# Reading a nanobody interface through its mutations

The target is a pyridoxamine 5'-phosphate oxidase N-terminal domain-containing protein: MKDHVHKSGEKRHWRILNELPQDVLEAWCKPEKAINPVAIVATVDSDGYPRTAPFGSFRVVTPRLLRLISFRHHDTYKNLSRDGRVMVALVSPPDIAVSIRGHARIVREKMHTDERYAVVDIDVEEVKNDMVRTVAIESAITISAWEEFREWFNASLSEVEEM

The starting binder is a nanobody: QVQLQESGGGLVQAGGSLRLSCAVSGITVSSAGMYWYRQAPGKQRELVAIILKKGKTLYADSAKGRFTISRDNTKNTVYLQMDNLKPEDTAVYYCNANKNGDKYWGQGTQVTVSS

Backbone model:
């Protein structure tokens, strides 16, 4: 059906935007309480090295505002508390590969569901289309919660979605 | 040729309601992302609401809980129901369609909310 397009008649491709484009919104505005697909978030370590972590809690609030849940004792949270610069990678079928430059803000330091977790908003500054024309993306990162954590995910994601 | 025509604007007292309509021709509303924007005098145009092709809706913080975007595929029309209107909602409201990166704009409809 829809393959990577690099032949005559190719669809128009954007390159750099200051907000999430339509195709990214269609793919990443996830169903309620959905963990998948998983986003990758890069932050800056204290020594300047990049660090990445996966986030199934990733949510699109508006085309210019993203939200996620972060464990307060992990490196990502510590990095964001010191330096709000972030990059977010979204990769999904068939042709979405974008990097999002943004600035993170902690908007709830202790979640009602679980005080060990915080809610982080990311203000979108730039969205770059990293998709190459020579391939198609076959799948996104997907995960499943262990049985004993399903209720925790449902409750925590509900808290974020109701905000 | 794609055309979007807004209607339903006007003068309303604070606390009142209005329903804006966006009649679309040249494309099917369910094949595009449909947006409402607004622009007050001296301000930048800002997002109000989105309805995605699959039917999911997104709202700017200023609209959440008060405004509802919807569409009627048989009339090829998009709506913005605006409840509990405030003077700060005074603006020209624009309908926008985004189909495969191509953006189409209506001419706008004035909404004026008096105190």

The nanobody starts against a target helix carrying Q22, L25 and E26, and loop residues C29, K30 and P63. Its CDR2 loop supplies most of the contacts. Numbering runs sequentially along each chain, without an antibody scheme.

Every structure and binding effect here is computed, and none is measured. Each step mutates the best design so far and is compared with it.

## Step 1: K56->I

Does binding get better or worse with K56->I?

Prediction: Better, most likely.

In CDR2, lysine packs against target C29 and hydrogen-bonds to the K30 backbone. Isoleucine gives up that bond but packs against both residues, suggesting that this spot suits a nonpolar side chain. Binder K54 also gains a hydrogen bond to the target E26 backbone, and binder Y35 now packs against target Q22. I56 carries forward.

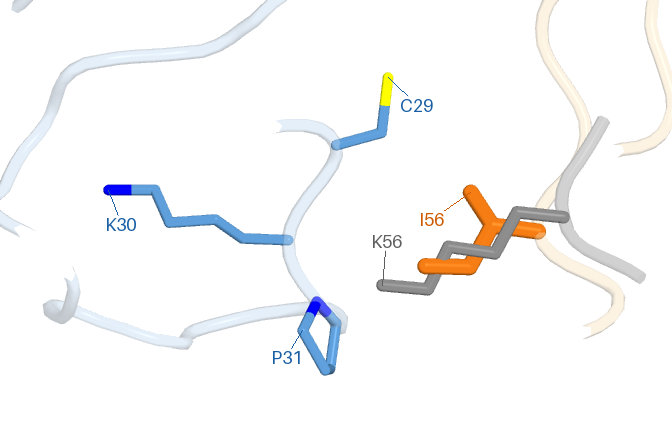
K56->I beside target C29, K30 and P31, with the old side chain gray, the new one orange and target residues blue. Only one of the repeated predictions is pictured each time, with dashes for its possible hydrogen bonds; the text counts only contacts that most of the models share.

## Step 2: L52->F + N100->D + D102->I

Is this trio likely to strengthen binding?

Prediction: No, it probably weakens it greatly.

Phenylalanine keeps leucine's CDR2 contacts with target L25, E26 and C29, while neither CDR3 position touches the target steadily, before or after. The nanobody shifts, and binder Y35 trades its hydrogen bond to target Q22 for one to E26. The larger ring may be responsible, but it is not tested alone.

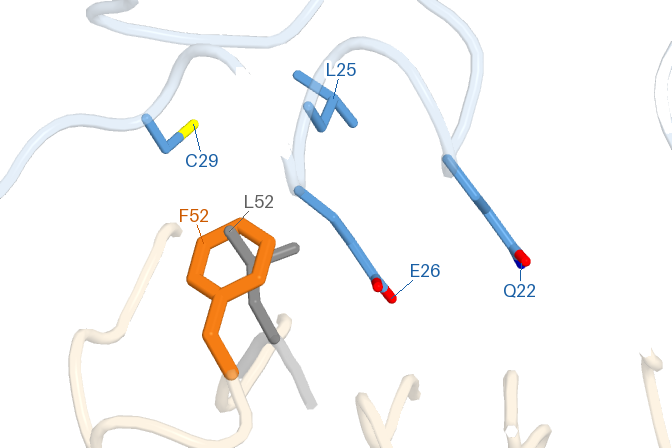
L52->F near target Q22, L25, E26 and C29.

## Step 3: G33->A + I50->L + Y59->R

Do these mutations improve the fit to the target?

Prediction: No, binding worsens.

In CDR1, alanine packs against target Q22, which glycine only grazes. In CDR2, position 50 still meets target P63, and position 59 stays marginal. Binder Y35 loses its hold on Q22, a possible cost that cannot be pinned on one mutation.

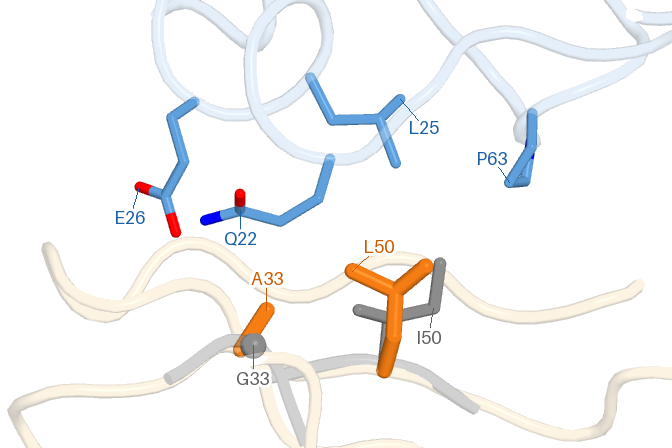
I50->L and G33->A with target Q22, L25, E26 and P63.

## Step 4: G33->R + L52->I + N98->H

Stronger binder, weaker binder or no change?

Prediction: A much weaker binder.

All three positions, including 98 in CDR3, originally face the target helix. The variant has no reliable placement, so there are no new contacts to read. Arginine may crowd the space glycine leaves, but that is a guess.

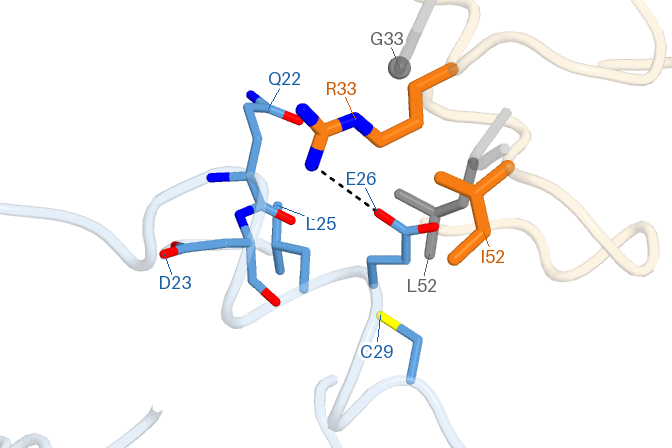
G33->R and L52->I with target Q22, D23, L25, E26 and C29.

## Step 5: Y35->F

Does binding to the target get worse or better with the Y35->F variant?

Prediction: Much worse, most likely.

This CDR1 tyrosine packs against target Q22 and hydrogen-bonds to it. Phenylalanine lacks only the hydroxyl, yet keeps no steady contact. The hydroxyl seems to hold the ring against the glutamine.

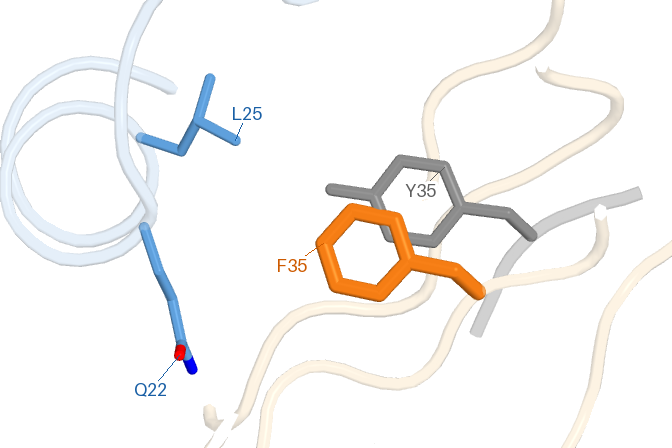
Y35->F beside target Q22 and L25.

## Step 6: Y35->S

Is Y35->S likely to strengthen binding?

Prediction: No, it probably weakens it sharply.

Serine offers a hydroxyl on a much shorter side chain. Both contacts with target Q22 vanish and the nanobody moves, so reach apparently matters too.

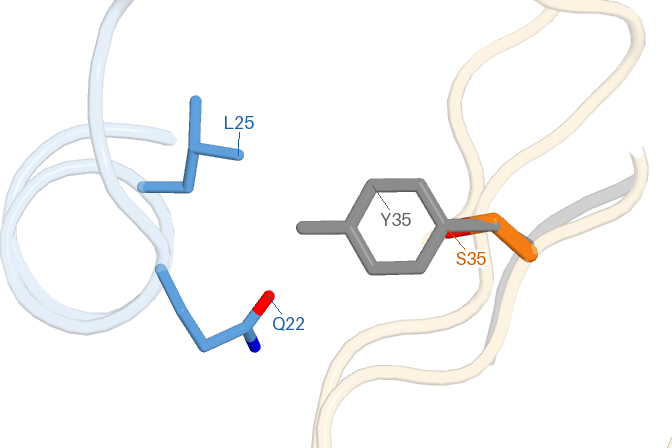
Y35->S beside target Q22 and L25.

## Step 7: I56->V

Does I56->V improve complementarity?

Prediction: No, binding worsens considerably.

Valine is one carbon smaller than isoleucine. It loses target K30 and only brushes C29, and the binder shifts. Being nonpolar is seemingly not enough without the length to reach this loop.

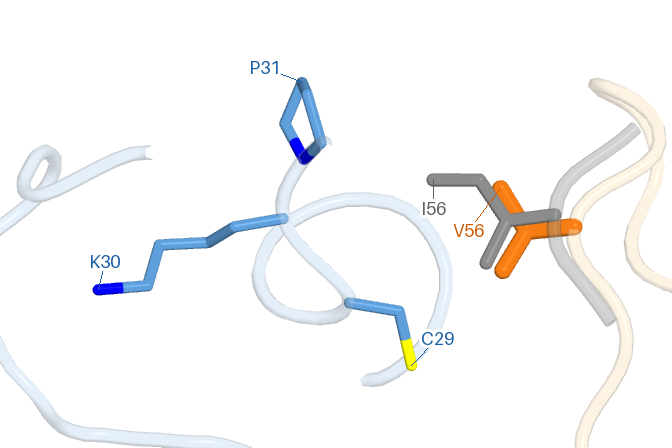
I56->V beside target C29, K30 and P31.

## Step 8: K53->L

Does K53->L give a stronger binder, a weaker one or no change?

Prediction: Essentially no change.

Both side chains pack against target E26, and the hydrogen bond to it comes from the CDR2 backbone, so it survives. Lysine's charge appears to add little. The design keeps K53.

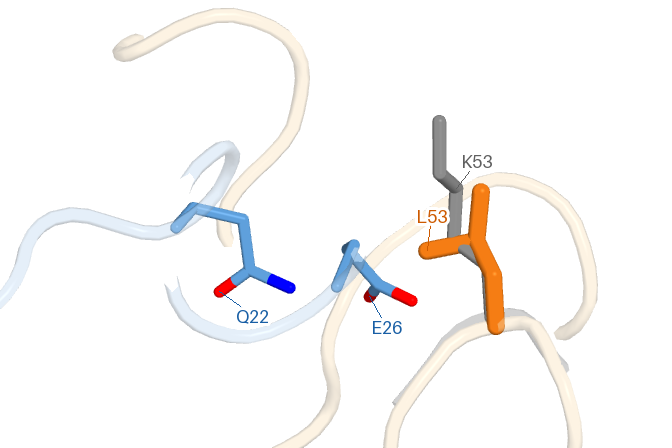
K53->L near target Q22 and E26.

## Step 9: L52->Y + I56->Y + D102->S

Does binding get better or worse with this trio?

Prediction: Far worse, most likely.

Tyrosines replace two aliphatic CDR2 residues that flank target C29, while binder position 102 has no steady contact to lose. No dependable arrangement of the complex emerges. Crowding is plausible, though the mutations cannot be separated.

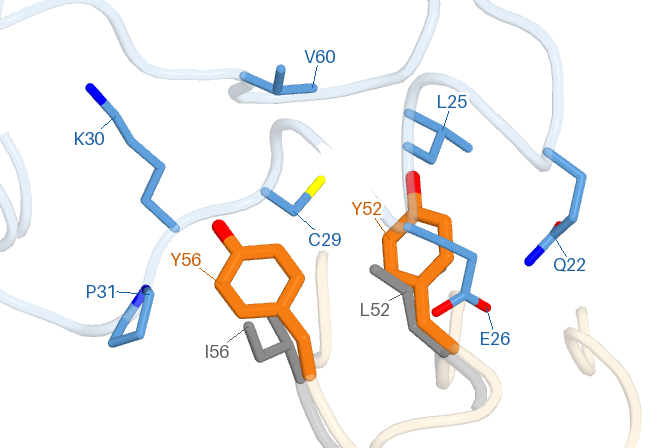
I56->Y and L52->Y laid onto the earlier design's pose, with target Q22, L25, E26, C29, K30, P31 and V60.

## Step 10: Y35->I

Is Y35->I likely to strengthen binding?

Prediction: No, it probably weakens it greatly.

Isoleucine cannot make a side-chain hydrogen bond, and it also loses the packing against target Q22. Like phenylalanine and serine, it lacks tyrosine's combination of length and a polar tip.

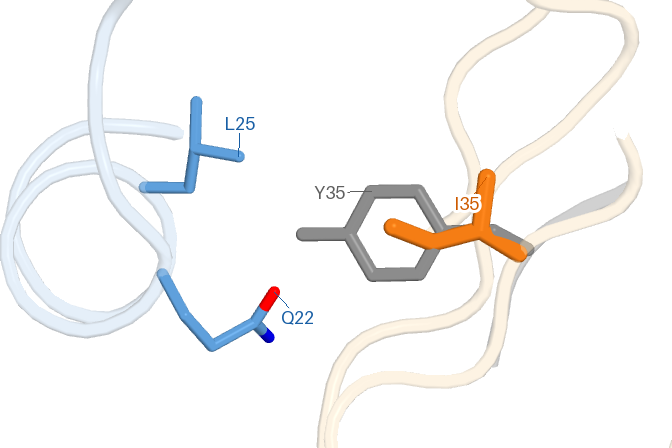
Y35->I beside target Q22 and L25.

## Step 11: L52->T + D102->Q

Does this pair improve the interface?

Prediction: No, binding worsens markedly.

Threonine hydrogen-bonds to target E26 and reaches Q22, but lets go of C29. Binder Y35 and K53 lose packing, and position 102 remains out of contact. The new bond may be poor compensation for leucine's nonpolar bulk.

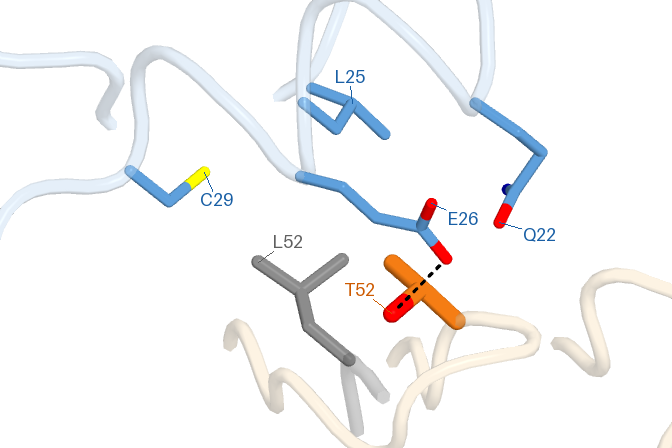
L52->T among target Q22, L25, E26 and C29.

## Step 12: K53->T + G101->N

Stronger, weaker or unchanged?

Prediction: A stronger binder.

Threonine keeps lysine's contacts with target E26 and adds a side-chain hydrogen bond. In CDR3, where glycine makes no steady contact, asparagine packs against target K11 and R12 and bonds to the R12 backbone. Neighboring binder N100 now engages target G9, E10 and K11.

The interface thus spreads to a second patch. Either mutation could drive the predicted gain, and both carry forward.

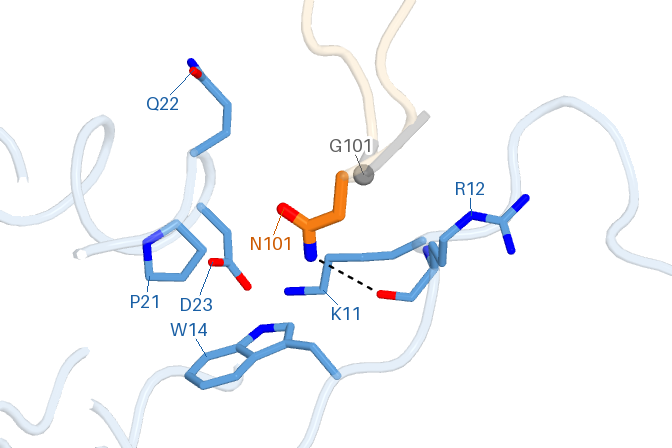
G101->N with target K11, R12, W14, P21, Q22 and D23.

## Step 13: L52->T + N100->Q

With this pair of mutations, does binding get worse or better?

Prediction: Much worse, most likely.

T52 again exchanges target C29 for Q22 and a bond to E26. At binder position 100, the longer glutamine loses asparagine's hydrogen bonds to target G9 and R12, and only skims E10. The nanobody shifts, and disruption at both patches may contribute.

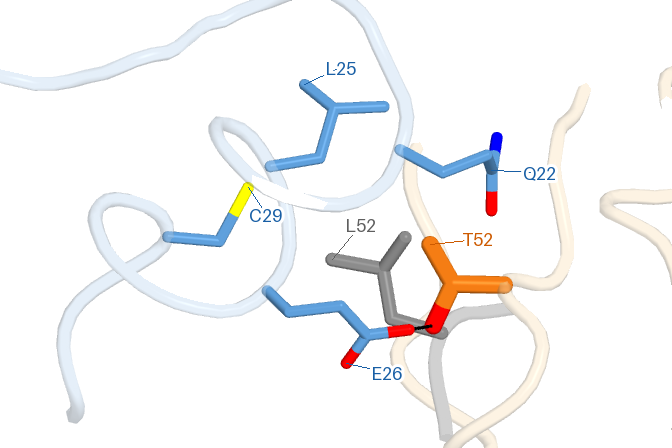
L52->T with target Q22, L25, E26 and C29.

## Step 14: K54->E

Is K54->E likely to strengthen binding?

Prediction: No, it probably weakens it sharply.

This CDR2 lysine now only grazes target E26, and glutamate makes no steady contact. Yet the whole binder moves, with I50 leaving target P63 and L52 leaving target L25. Repulsion between the two glutamates is a reasonable explanation.

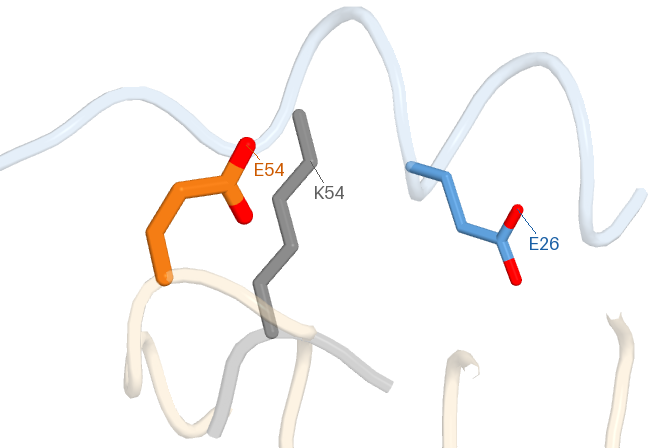
K54->E near target E26.

## Step 15: I56->W

Does I56->W improve complementarity?

Prediction: No, binding worsens substantially.

Tryptophan keeps target C29 and K30 and adds P31. Over in CDR3, however, binder N100 loses target G9, E10 and K11. The bulky ring may keep the nanobody from sitting well on both patches at once.

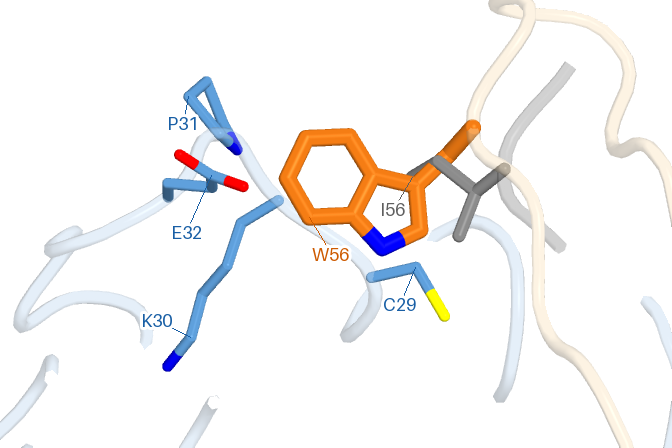
I56->W beside target C29, K30, P31 and E32.

## Step 16: T28->E + G33->A + N98->Q

Stronger binder, weaker binder or no change?

Prediction: A stronger binder.

The mutated positions keep their roles: 28 in CDR1 has no steady contact, 33 grazes target Q22 and E26, and 98 packs against Q22. Elsewhere, the binder N101 backbone gains a hydrogen bond to Q22, while binder Y35 loses its contacts there. Binder K64 also approaches the like-charged target R67.

CDR3 may be taking over at Q22, but these contacts do not clearly explain the improvement or single out a mutation. All three are kept.

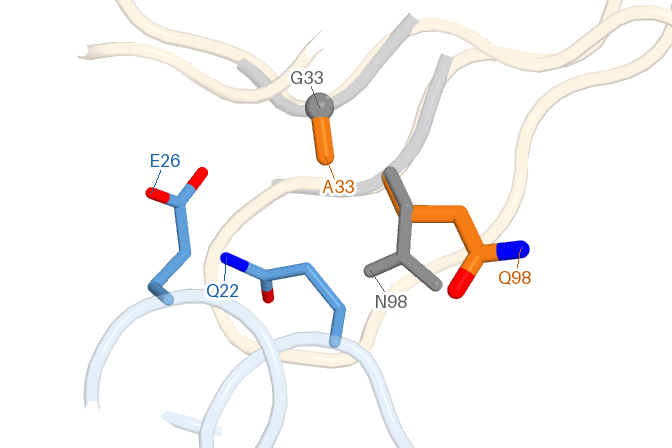
G33->A and N98->Q beside target Q22 and E26.

## The best design

The best design overall combines T28->E + G33->A + K53->T + K56->I + N98->Q + G101->N: QVQLQESGGGLVQAGGSLRLSCAVSGIEVSSAAMYWYRQAPGKQRELVAIILTKGITLYADSAKGRFTISRDNTKNTVYLQMDNLKPEDTAVYYCNAQKNNDKYWGQGTQVTVSS

It is predicted to bind far better than the start, with a confidently modelled interface.

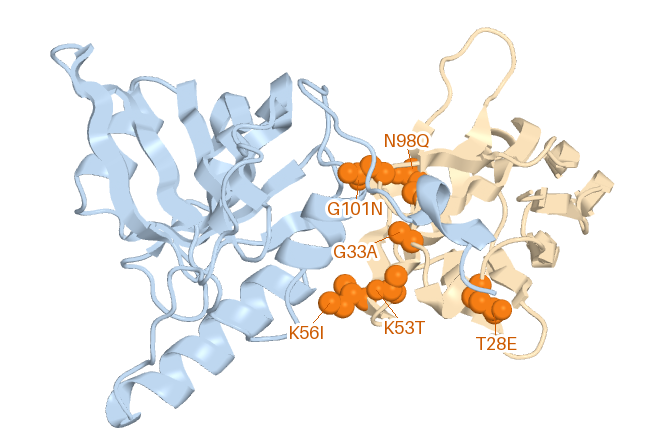
The final complex, with the target pale blue, the binder pale orange and side chains that differ from the start as orange spheres.

## What this target wants

The predictions favor medium-sized aliphatic side chains in CDR2: L52 against target L25, E26 and C29, and I56 against target C29, K30 and P31. Binder L58 adds packing at C29, while I50 and framework L47 cover target P63. Target E26 takes hydrogen bonds from binder T53 and K54.

In CDR3, they favor polar residues. Binder N100 and N101 form hydrogen bonds with target S8, R12, Q22 and D23, binder Q98 packs against Q22, and binder D102 forms a salt bridge with R12.

The predictions argue against valine or tryptophan at binder position 56 and glutamate at 54. Every replacement of L52 also fares badly, though always alongside other mutations. Tyrosine remains the safest choice at 35: each substitute is predicted to weaken binding greatly, even though the final design no longer uses its contact with target Q22.